# Nanobody replacements against Rhodococcus DNA gyrase/topoisomerase IV subunit A

Target, DNA gyrase/topoisomerase IV subunit A from Rhodococcus (possibly one domain of it): MTSDQEQRLAILEAVQWAVDHPLDLVRIATDSDTESDAVSAIMRQSGLTEWQSEFCLSMPFRRLMRKNREQLAAELREVRKSMGQD

Starting nanobody, numbered sequentially along the chain: QVQLQESGGGTVQPGGSLKLSCSAAPELVSSIIIMGWFRQAPGQEREFVAGIFWKSGSAYYADSVKGRFTISRDNAMNAVYLQMNSVKAEDTAVYYCAAVVDIEDGGLFTYFNYWGQGTQVTVSS

Modelled complex:
Amino acid sequence: MTSDQEQRLAILEAVQWAVDHPLDLVRIATDSDTESDAVSAIMRQSGLTEWQSEFCLSMPFRRLMRKNREQLAAELREVRKSMGQD
Amino acid sequence: QVQLQESGGGTVQPGGSLKLSCSAAPELVSSIIIMGWFRQAPGQEREFVAGIFWKSGSAYYADSVKGRFTISRDNAMNAVYLQMNSVKAEDTAVYYCAAVVDIEDGGLFTYFNYWGQGTQVTVSS
Repeated sequence: MTSDQEQRLAILEAVQWAVDHPLDLVRIATDSDTESDAVSAIMRQSGLTEWQSEFCLSMPFRRLMRKNREQLAAELREVRKSMGQD
Repeated sequence: QVQLQESGGGTVQPGGSLKLSCSAAPELVSSIIIMGWFRQAPGQEREFVAGIFWKSGSAYYADSVKGRFTISRDNAMNAVYLQMNSVKAEDTAVYYCAAVVDIEDGGLFTYFNYWGQGTQVTVSS
């Protein structure tokens, strides 16, 4: 069973990897012939699941901007606290 | 104005099938990253059922419905569907269509931020 909070955490973790590895994400995208190949490469480098890795490719590029980092960190702390994982 | 609208709920016998539909307002479609389905039974937490990436069509599922439910999309109709097969009593719930929509200058859009009103599915003989 995947609760709302588990789903939210999974998405936020994918964004966190992308924000922490923006040059790797761009390199994977430009080096890949297909979305499937890019997703596989992200999975290998990040340890994310397949759908989380696809989310990294699907989110708007502007979400990688530095201005979003504090909010991302705060949202991760909030969801982890609500799930007892802080 | 309604942004996501579910339909297709109803009563179905155990082992039977039911197809749910969700249409997205045209102005929302260009910003959708994922559409999906959640469900909530009385007294239970709302849980994820299935999601589909709008542009690629890649689908993913909660373990409890894998092999029984299929999510699909129709880009021409701005719609997603949930085909429910081999339904069980524990599938009884209100099913919500939801979307991860990219909104400019909002907070992080990493969570399902648009929701339909819900449609009831009841599995009973």

Every structure and every outcome below is computed; no binding measurement stands behind any of them.

## V100L

V100 sits in CDR3, where its small side chain rests against the target's helical F55. The replacement is leucine, still hydrophobic but one carbon longer.

The modelled interface improves, and V100L is carried forward. L100 keeps F55 and also reaches the target's I11. The likely reason is size: the longer side chain covers more of a greasy patch. Elsewhere, the binder's F112 loses its contact with the target's Q7.

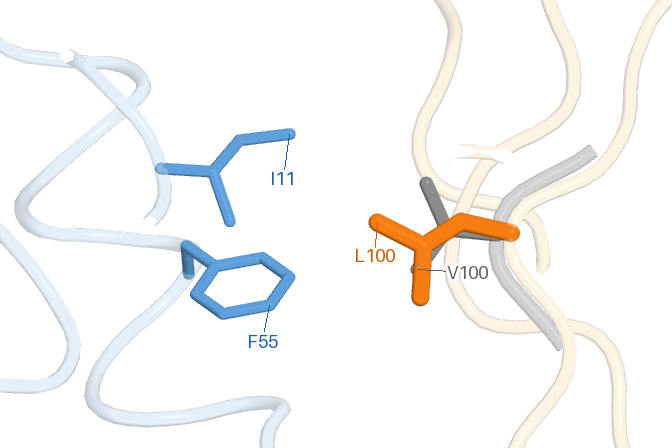
V100L beside the target's I11 and F55, with the old side chain in gray, the new one in orange and the target's residues in blue. Only one of the repeated predictions is pictured each time, with dashes for its possible hydrogen bonds; only those that persist from model to model count as bonds in the text.

## I34V / I103L

I34, in CDR1, lies against the target's F55. I103, in CDR3, makes a hydrogen bond to the target's R63 through its backbone. Both replacements stay hydrophobic: valine at 34, leucine at 103.

Predicted affinity is about unchanged, so the best design so far stays as it was. V34 still meets F55, and L103 keeps the backbone hydrogen bond to R63. That fits the result: neither replacement changes the chemistry, and a backbone contact depends little on which side chain is attached.

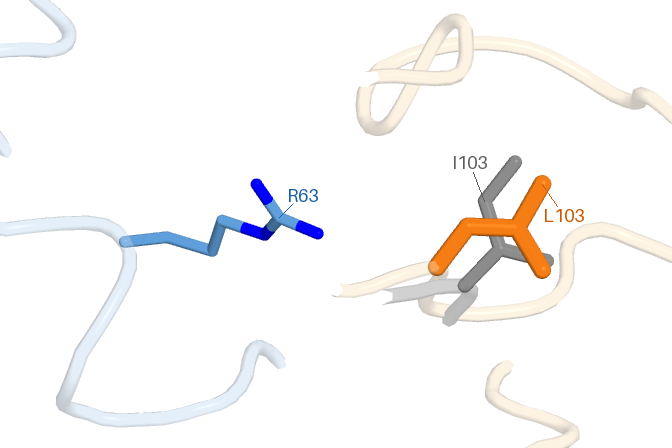
I103L near the target's R63.

## S58Y / Y60R

Both positions are in CDR2. S58 hydrogen-bonds to the target's E54, while Y60 hydrogen-bonds to the target's Q7 and lies against its W51. This variant puts a large aromatic at 58 and a positive charge at 60.

Predicted affinity decreases sharply, and neither replacement is kept. Y58 swaps the bond to E54 for one to E50 and gains contact with E50, W51 and E54. R60 keeps both of its predecessor's contacts. Listed contacts therefore don't explain the drop, although the framework residue R46 does lose its backbone hydrogen bond with the target's D4. The pair can't be separated here.

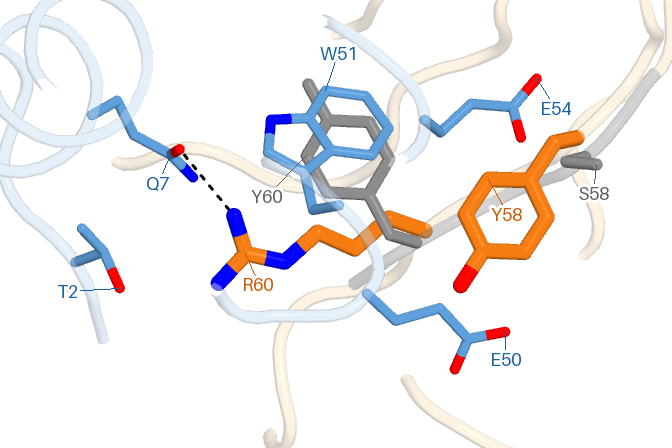
S58Y and Y60R near the target's T2, Q7, E50, W51 and E54.

## Y60R / I103N

Arginine is tried again at 60, in place of the tyrosine that touches the target's Q7 and W51. This time it comes with asparagine at 103, where isoleucine's backbone bonds to the target's R63.

The modelled interface deteriorates badly, and the best design so far is unchanged. R60 again keeps Q7 and W51, while the backbone hydrogen bond at 103 moves from R63 to the neighboring R62. R46 again loses its backbone bond with D4, as in the other variant carrying Y60R. That makes arginine at 60 a suspect, but no variant tests it alone.

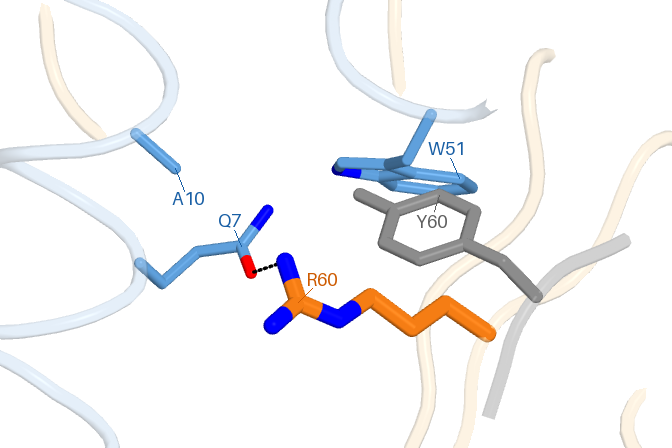
Y60R near the target's Q7, A10 and W51.

## F53Y / F109Y

F53, in CDR2, is surrounded by the target's W51, E54, F55 and S58. F109, in CDR3, touches the target's P60 and R63. Each phenylalanine becomes tyrosine, which adds one hydroxyl to the ring.

Predicted affinity decreases, so both phenylalanines stay. Oddly, the model shows new hydrogen bonds: Y53 to the backbone of W51 and F55, and Y109 to R63. Y109 loses P60, however, and F112 loses I11. One plausible reading is that the added polarity costs more in this greasy setting than the new bonds return.

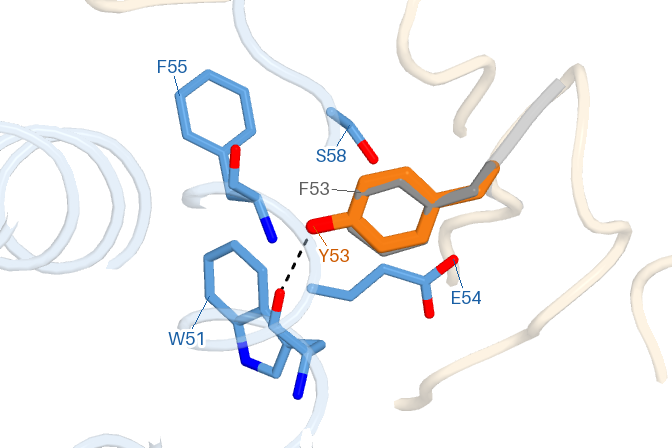
F53Y among the target's W51, E54, F55 and S58.

## Y60H

Here position 60 changes alone. Y60 hydrogen-bonds to the target's Q7 and lies against its W51; histidine is a smaller, more polar ring.

The modelled interface is far worse, and Y60 stays. H60 still meets W51 but no longer bonds to Q7. F48 also loses contact with the target's T2, and F112 with its I11. The missing Q7 bond may contribute, though the wider losses suggest it is not the whole story.

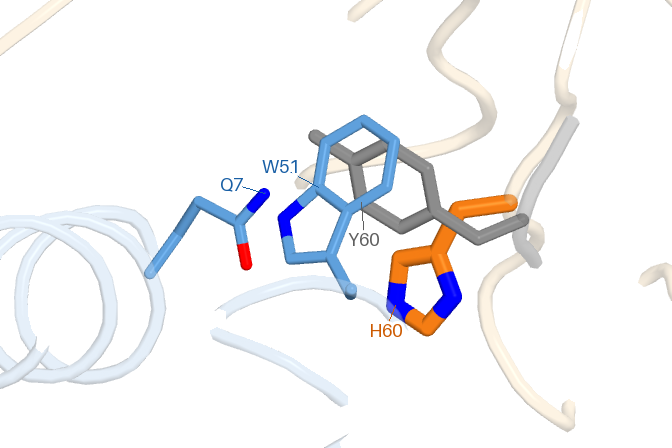
Y60H near the target's Q7 and W51.

## I103Q / L108W

I103 offers its backbone to the target's R63, and L108, also in CDR3, touches the target's Q71. The replacements are a polar glutamine at 103 and a much larger tryptophan at 108.

Predicted affinity barely moves, and the best design so far carries on without them. Q103 keeps the backbone bond to R63. W108 spreads over V15, N68, Q71 and E75, yet S58 loses its hydrogen bond to E54. Possibly the gain in surface and the lost bond offset each other.

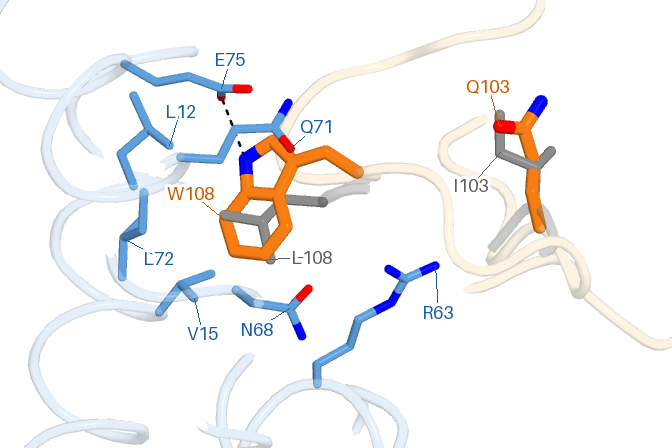
I103Q and L108W near the target's L12, V15, R63, N68, Q71, L72 and E75.

## F53Y / G106L / G107Y

F53 contacts the target's W51, E54, F55 and S58. In CDR3, G106 makes a backbone hydrogen bond to the target's Q71, and G107 only grazes R63 and Q71. The variant combines tyrosine at 53 with leucine at 106 and tyrosine at 107.

The prediction is much poorer, and all three are dropped. The model does not settle on a reliable placement, so there are no new contacts to interpret. Replacing two adjacent glycines adds bulk and removes flexibility, which may disturb the loop, but the three effects can't be told apart.

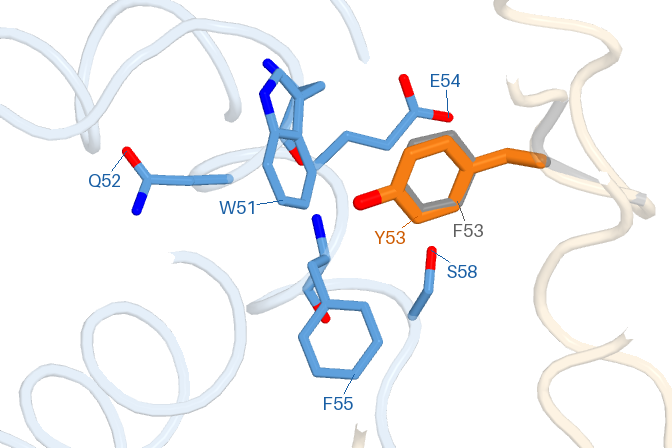
F53Y laid onto the earlier design's pose, near the target's W51, Q52, E54, F55 and S58.

## F109P / Y111K

F109 touches the target's P60 and R63. Y111, nearby in CDR3, hydrogen-bonds to D4's side chain and backbone, and also contacts Q7, R8 and I11. Proline replaces the first, lysine the second.

The modelled interface improves, and both replacements are carried forward. P109 now meets M59 and R63. K111 keeps only R8, a residue of like charge, so its own contacts look poorer. Meanwhile L108 gains the target's V15 and V19. That extra hydrophobic contact is a plausible source of the gain, but which replacement brings it about is unknown.

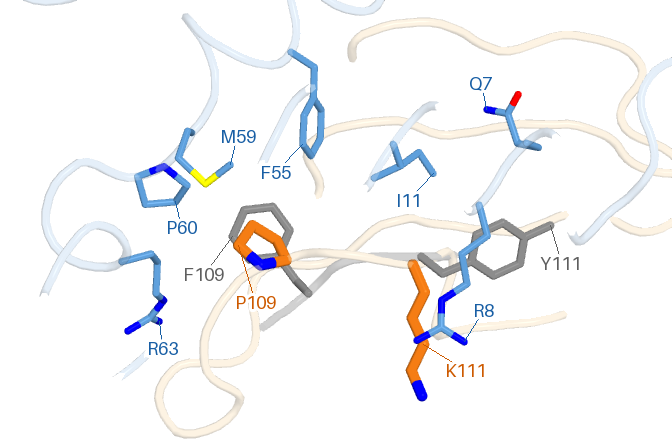
F109P and Y111K near the target's Q7, R8, I11, F55, M59, P60 and R63.

## I33V / L100I

I33, in CDR1, lies against the target's F55, and L100 covers I11 and F55. Valine shortens the first; isoleucine keeps the second's size but moves its branch closer to the backbone.

Predicted affinity falls steeply, so I33 and L100 remain. V33 loses F55 and only brushes S58, while I100 keeps F55 but loses I11. Reduced hydrophobic contact at both positions is a reasonable explanation, with the shares unresolved.

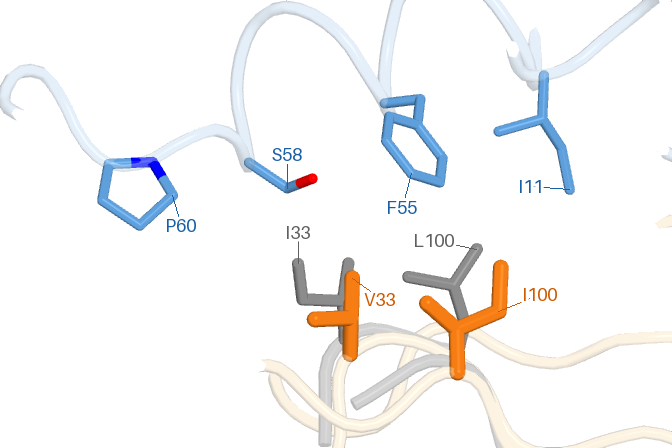
I33V and L100I near the target's I11, F55, S58 and P60.

## F53R / P109F / T110S

F53 meets the target's W51, E54 and F55, and P109 its M59 and R63. T110 hydrogen-bonds to E75 and touches L12, V15 and E75. The variant places arginine at 53, returns phenylalanine to 109 and trims 110 to serine.

The modelled interface deteriorates severely, and none of the three is kept. No dependable pose emerges, so contacts can't assign blame. Arginine puts a charge where an aromatic ring had met W51 and F55, which may be one of the costs.

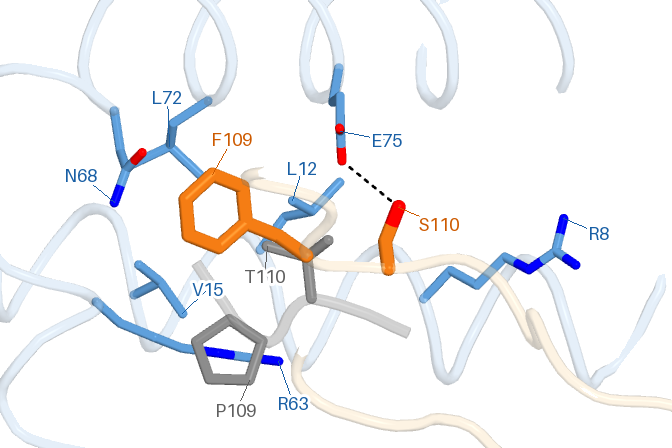
P109F and T110S near the target's R8, L12, V15, R63, N68, L72 and E75.

## L100T / P109F / F112Y

L100 covers the target's I11 and F55, P109 touches M59 and R63, and F112 lies against I11. Their replacements are threonine, phenylalanine and tyrosine.

Predicted affinity drops heavily, leaving the best design so far in place. Again the placement is unreliable and gives no contacts to read. Threonine is smaller and more polar than leucine, a likely handicap beside I11 and F55, but the variant doesn't isolate it.

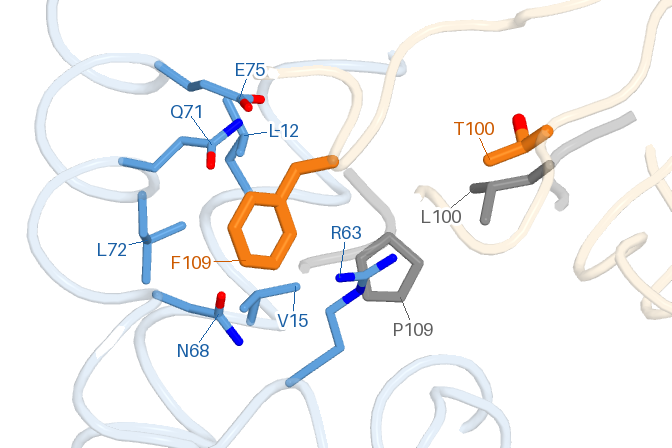
L100T and P109F near the target's L12, V15, R63, N68, Q71, L72 and E75.

## Y60H / D102V / F112Y

Y60 bonds to the target's Q7 and touches W51. D102, in CDR3, forms a salt bridge with R63 and touches P60, while F112 meets I11. Histidine returns at 60, with valine at 102 and tyrosine at 112.

Predicted affinity increases, and all three are carried forward. H60 keeps W51 but not Q7, V102 keeps P60 without the salt bridge, and Y112 still meets I11. A hydrophobic valine may suit P60 better than a charged side chain does. Y60H alone did badly in an earlier background, so its effect seems to depend on its surroundings; the gain can't be assigned to any one replacement.

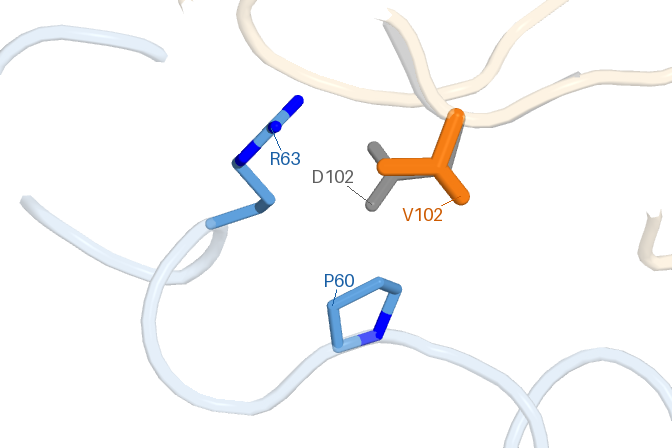
D102V near the target's P60 and R63.

## L100Y / G106E

L100 touches the target's I11 and F55; G106 has only slight contact with R63. Tyrosine brings a bulky, partly polar ring to 100, and glutamate a negative charge to 106.

The modelled interface becomes far worse, so both are rejected. Y100 keeps I11 and F55 and even adds M59, while E106 makes no more of R63 than glycine did. L108, however, loses V19, N68 and its backbone hydrogen bond to Q71. Tyrosine's bulk may be displacing its neighbor, though G106E could also be involved.

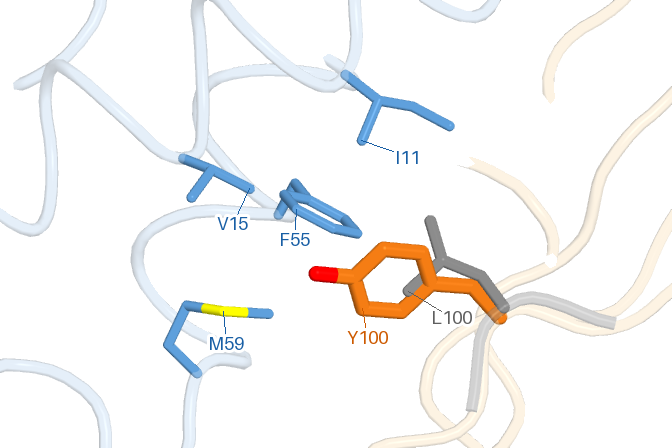
L100Y near the target's I11, V15, F55 and M59.

## L100F / E104Y

Position 100, where leucine meets the target's I11 and F55, now receives phenylalanine. E104, in CDR3 and only lightly in contact with R63, becomes tyrosine.

Predicted affinity decreases, and L100 and E104 stay. F100 touches the same two residues, and Y104 gains a backbone hydrogen bond to R63. On the other side, F38 loses D4 and T110 loses its backbone bond to R8. Those losses may matter, but the contacts don't show which replacement causes them.

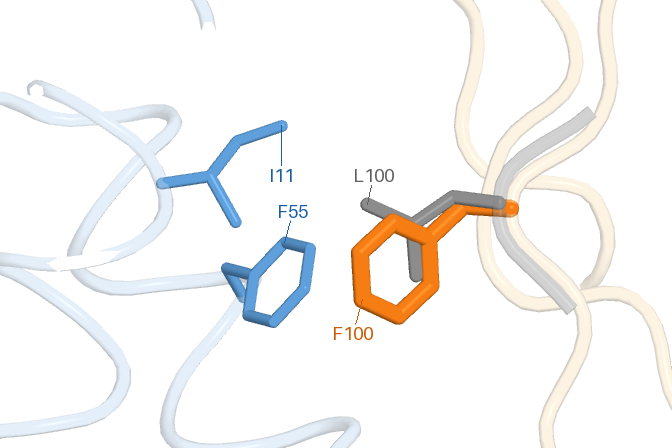
L100F near the target's I11 and F55.

## H60V / L100S

H60 lies against the target's W51, and L100 against I11 and F55. Valine replaces the histidine, and small, polar serine replaces the leucine.

The prediction worsens greatly, and neither is adopted. V60 still touches W51, but S100 loses I11 and has only a faint contact with F55. Losing that hydrophobic cover is the likeliest cost, although H60V was not tested separately.

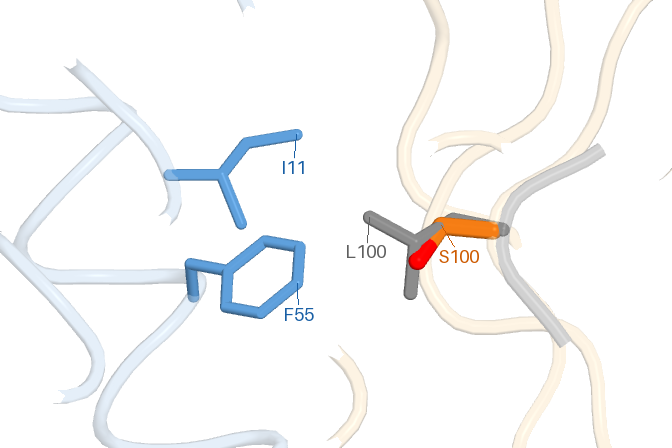
L100S near the target's I11 and F55.

## The overall best design

The best design carries V100L, F109P, Y111K, Y60H, D102V and F112Y. Its predicted affinity is far higher than the starting nanobody's.

Best design: QVQLQESGGGTVQPGGSLKLSCSAAPELVSSIIIMGWFRQAPGQEREFVAGIFWKSGSAHYADSVKGRFTISRDNAMNAVYLQMNSVKAEDTAVYYCAALVVIEDGGLPTKYNYWGQGTQVTVSS

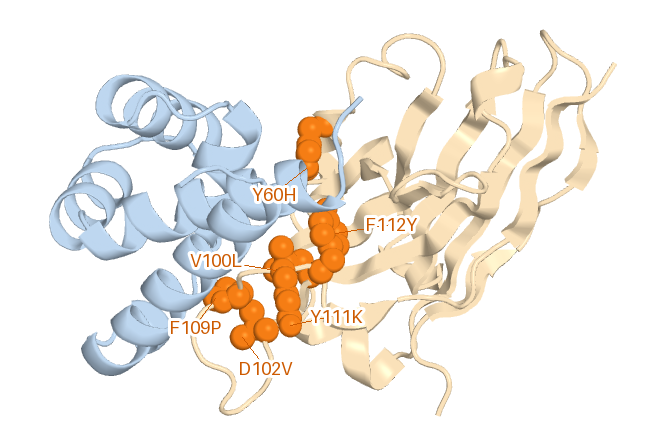
The whole final complex, with the target in pale blue, the binder in pale orange and the side chains that differ from the start as orange spheres.

## What this target wants from a binder

The predictions favor a hydrophobic CDR3 core. At 100, leucine is the preferred side chain, meeting the target's I11 and F55. Valine is weaker in a direct comparison, and variants with isoleucine, threonine, serine, phenylalanine or tyrosine all fare worse, though each includes other replacements. L108 adds greasy contact with V15, V19 and L72.

Around the target's F55, keep I33 and F53. Every variant that changes either one loses ground, always in company. I34 looks more tolerant, since valine appears there at no clear cost.

Polar contacts matter at the edges: R46 pairs with D4, S56 and S58 bond to E54, and T110 bonds to E75. At 103 the backbone does the work, so leucine and glutamine seem acceptable.

Proline at 109, lysine at 111 and valine at 102 belong to improving combinations, but none is proven alone. Position 60 needs the most caution: arginine appears only in poor variants, while histidine fails alone and later sits in the best design.

Avoid small or polar side chains at 100, and don't judge a replacement by its contact count: several variants gain contacts and still score a worse prediction.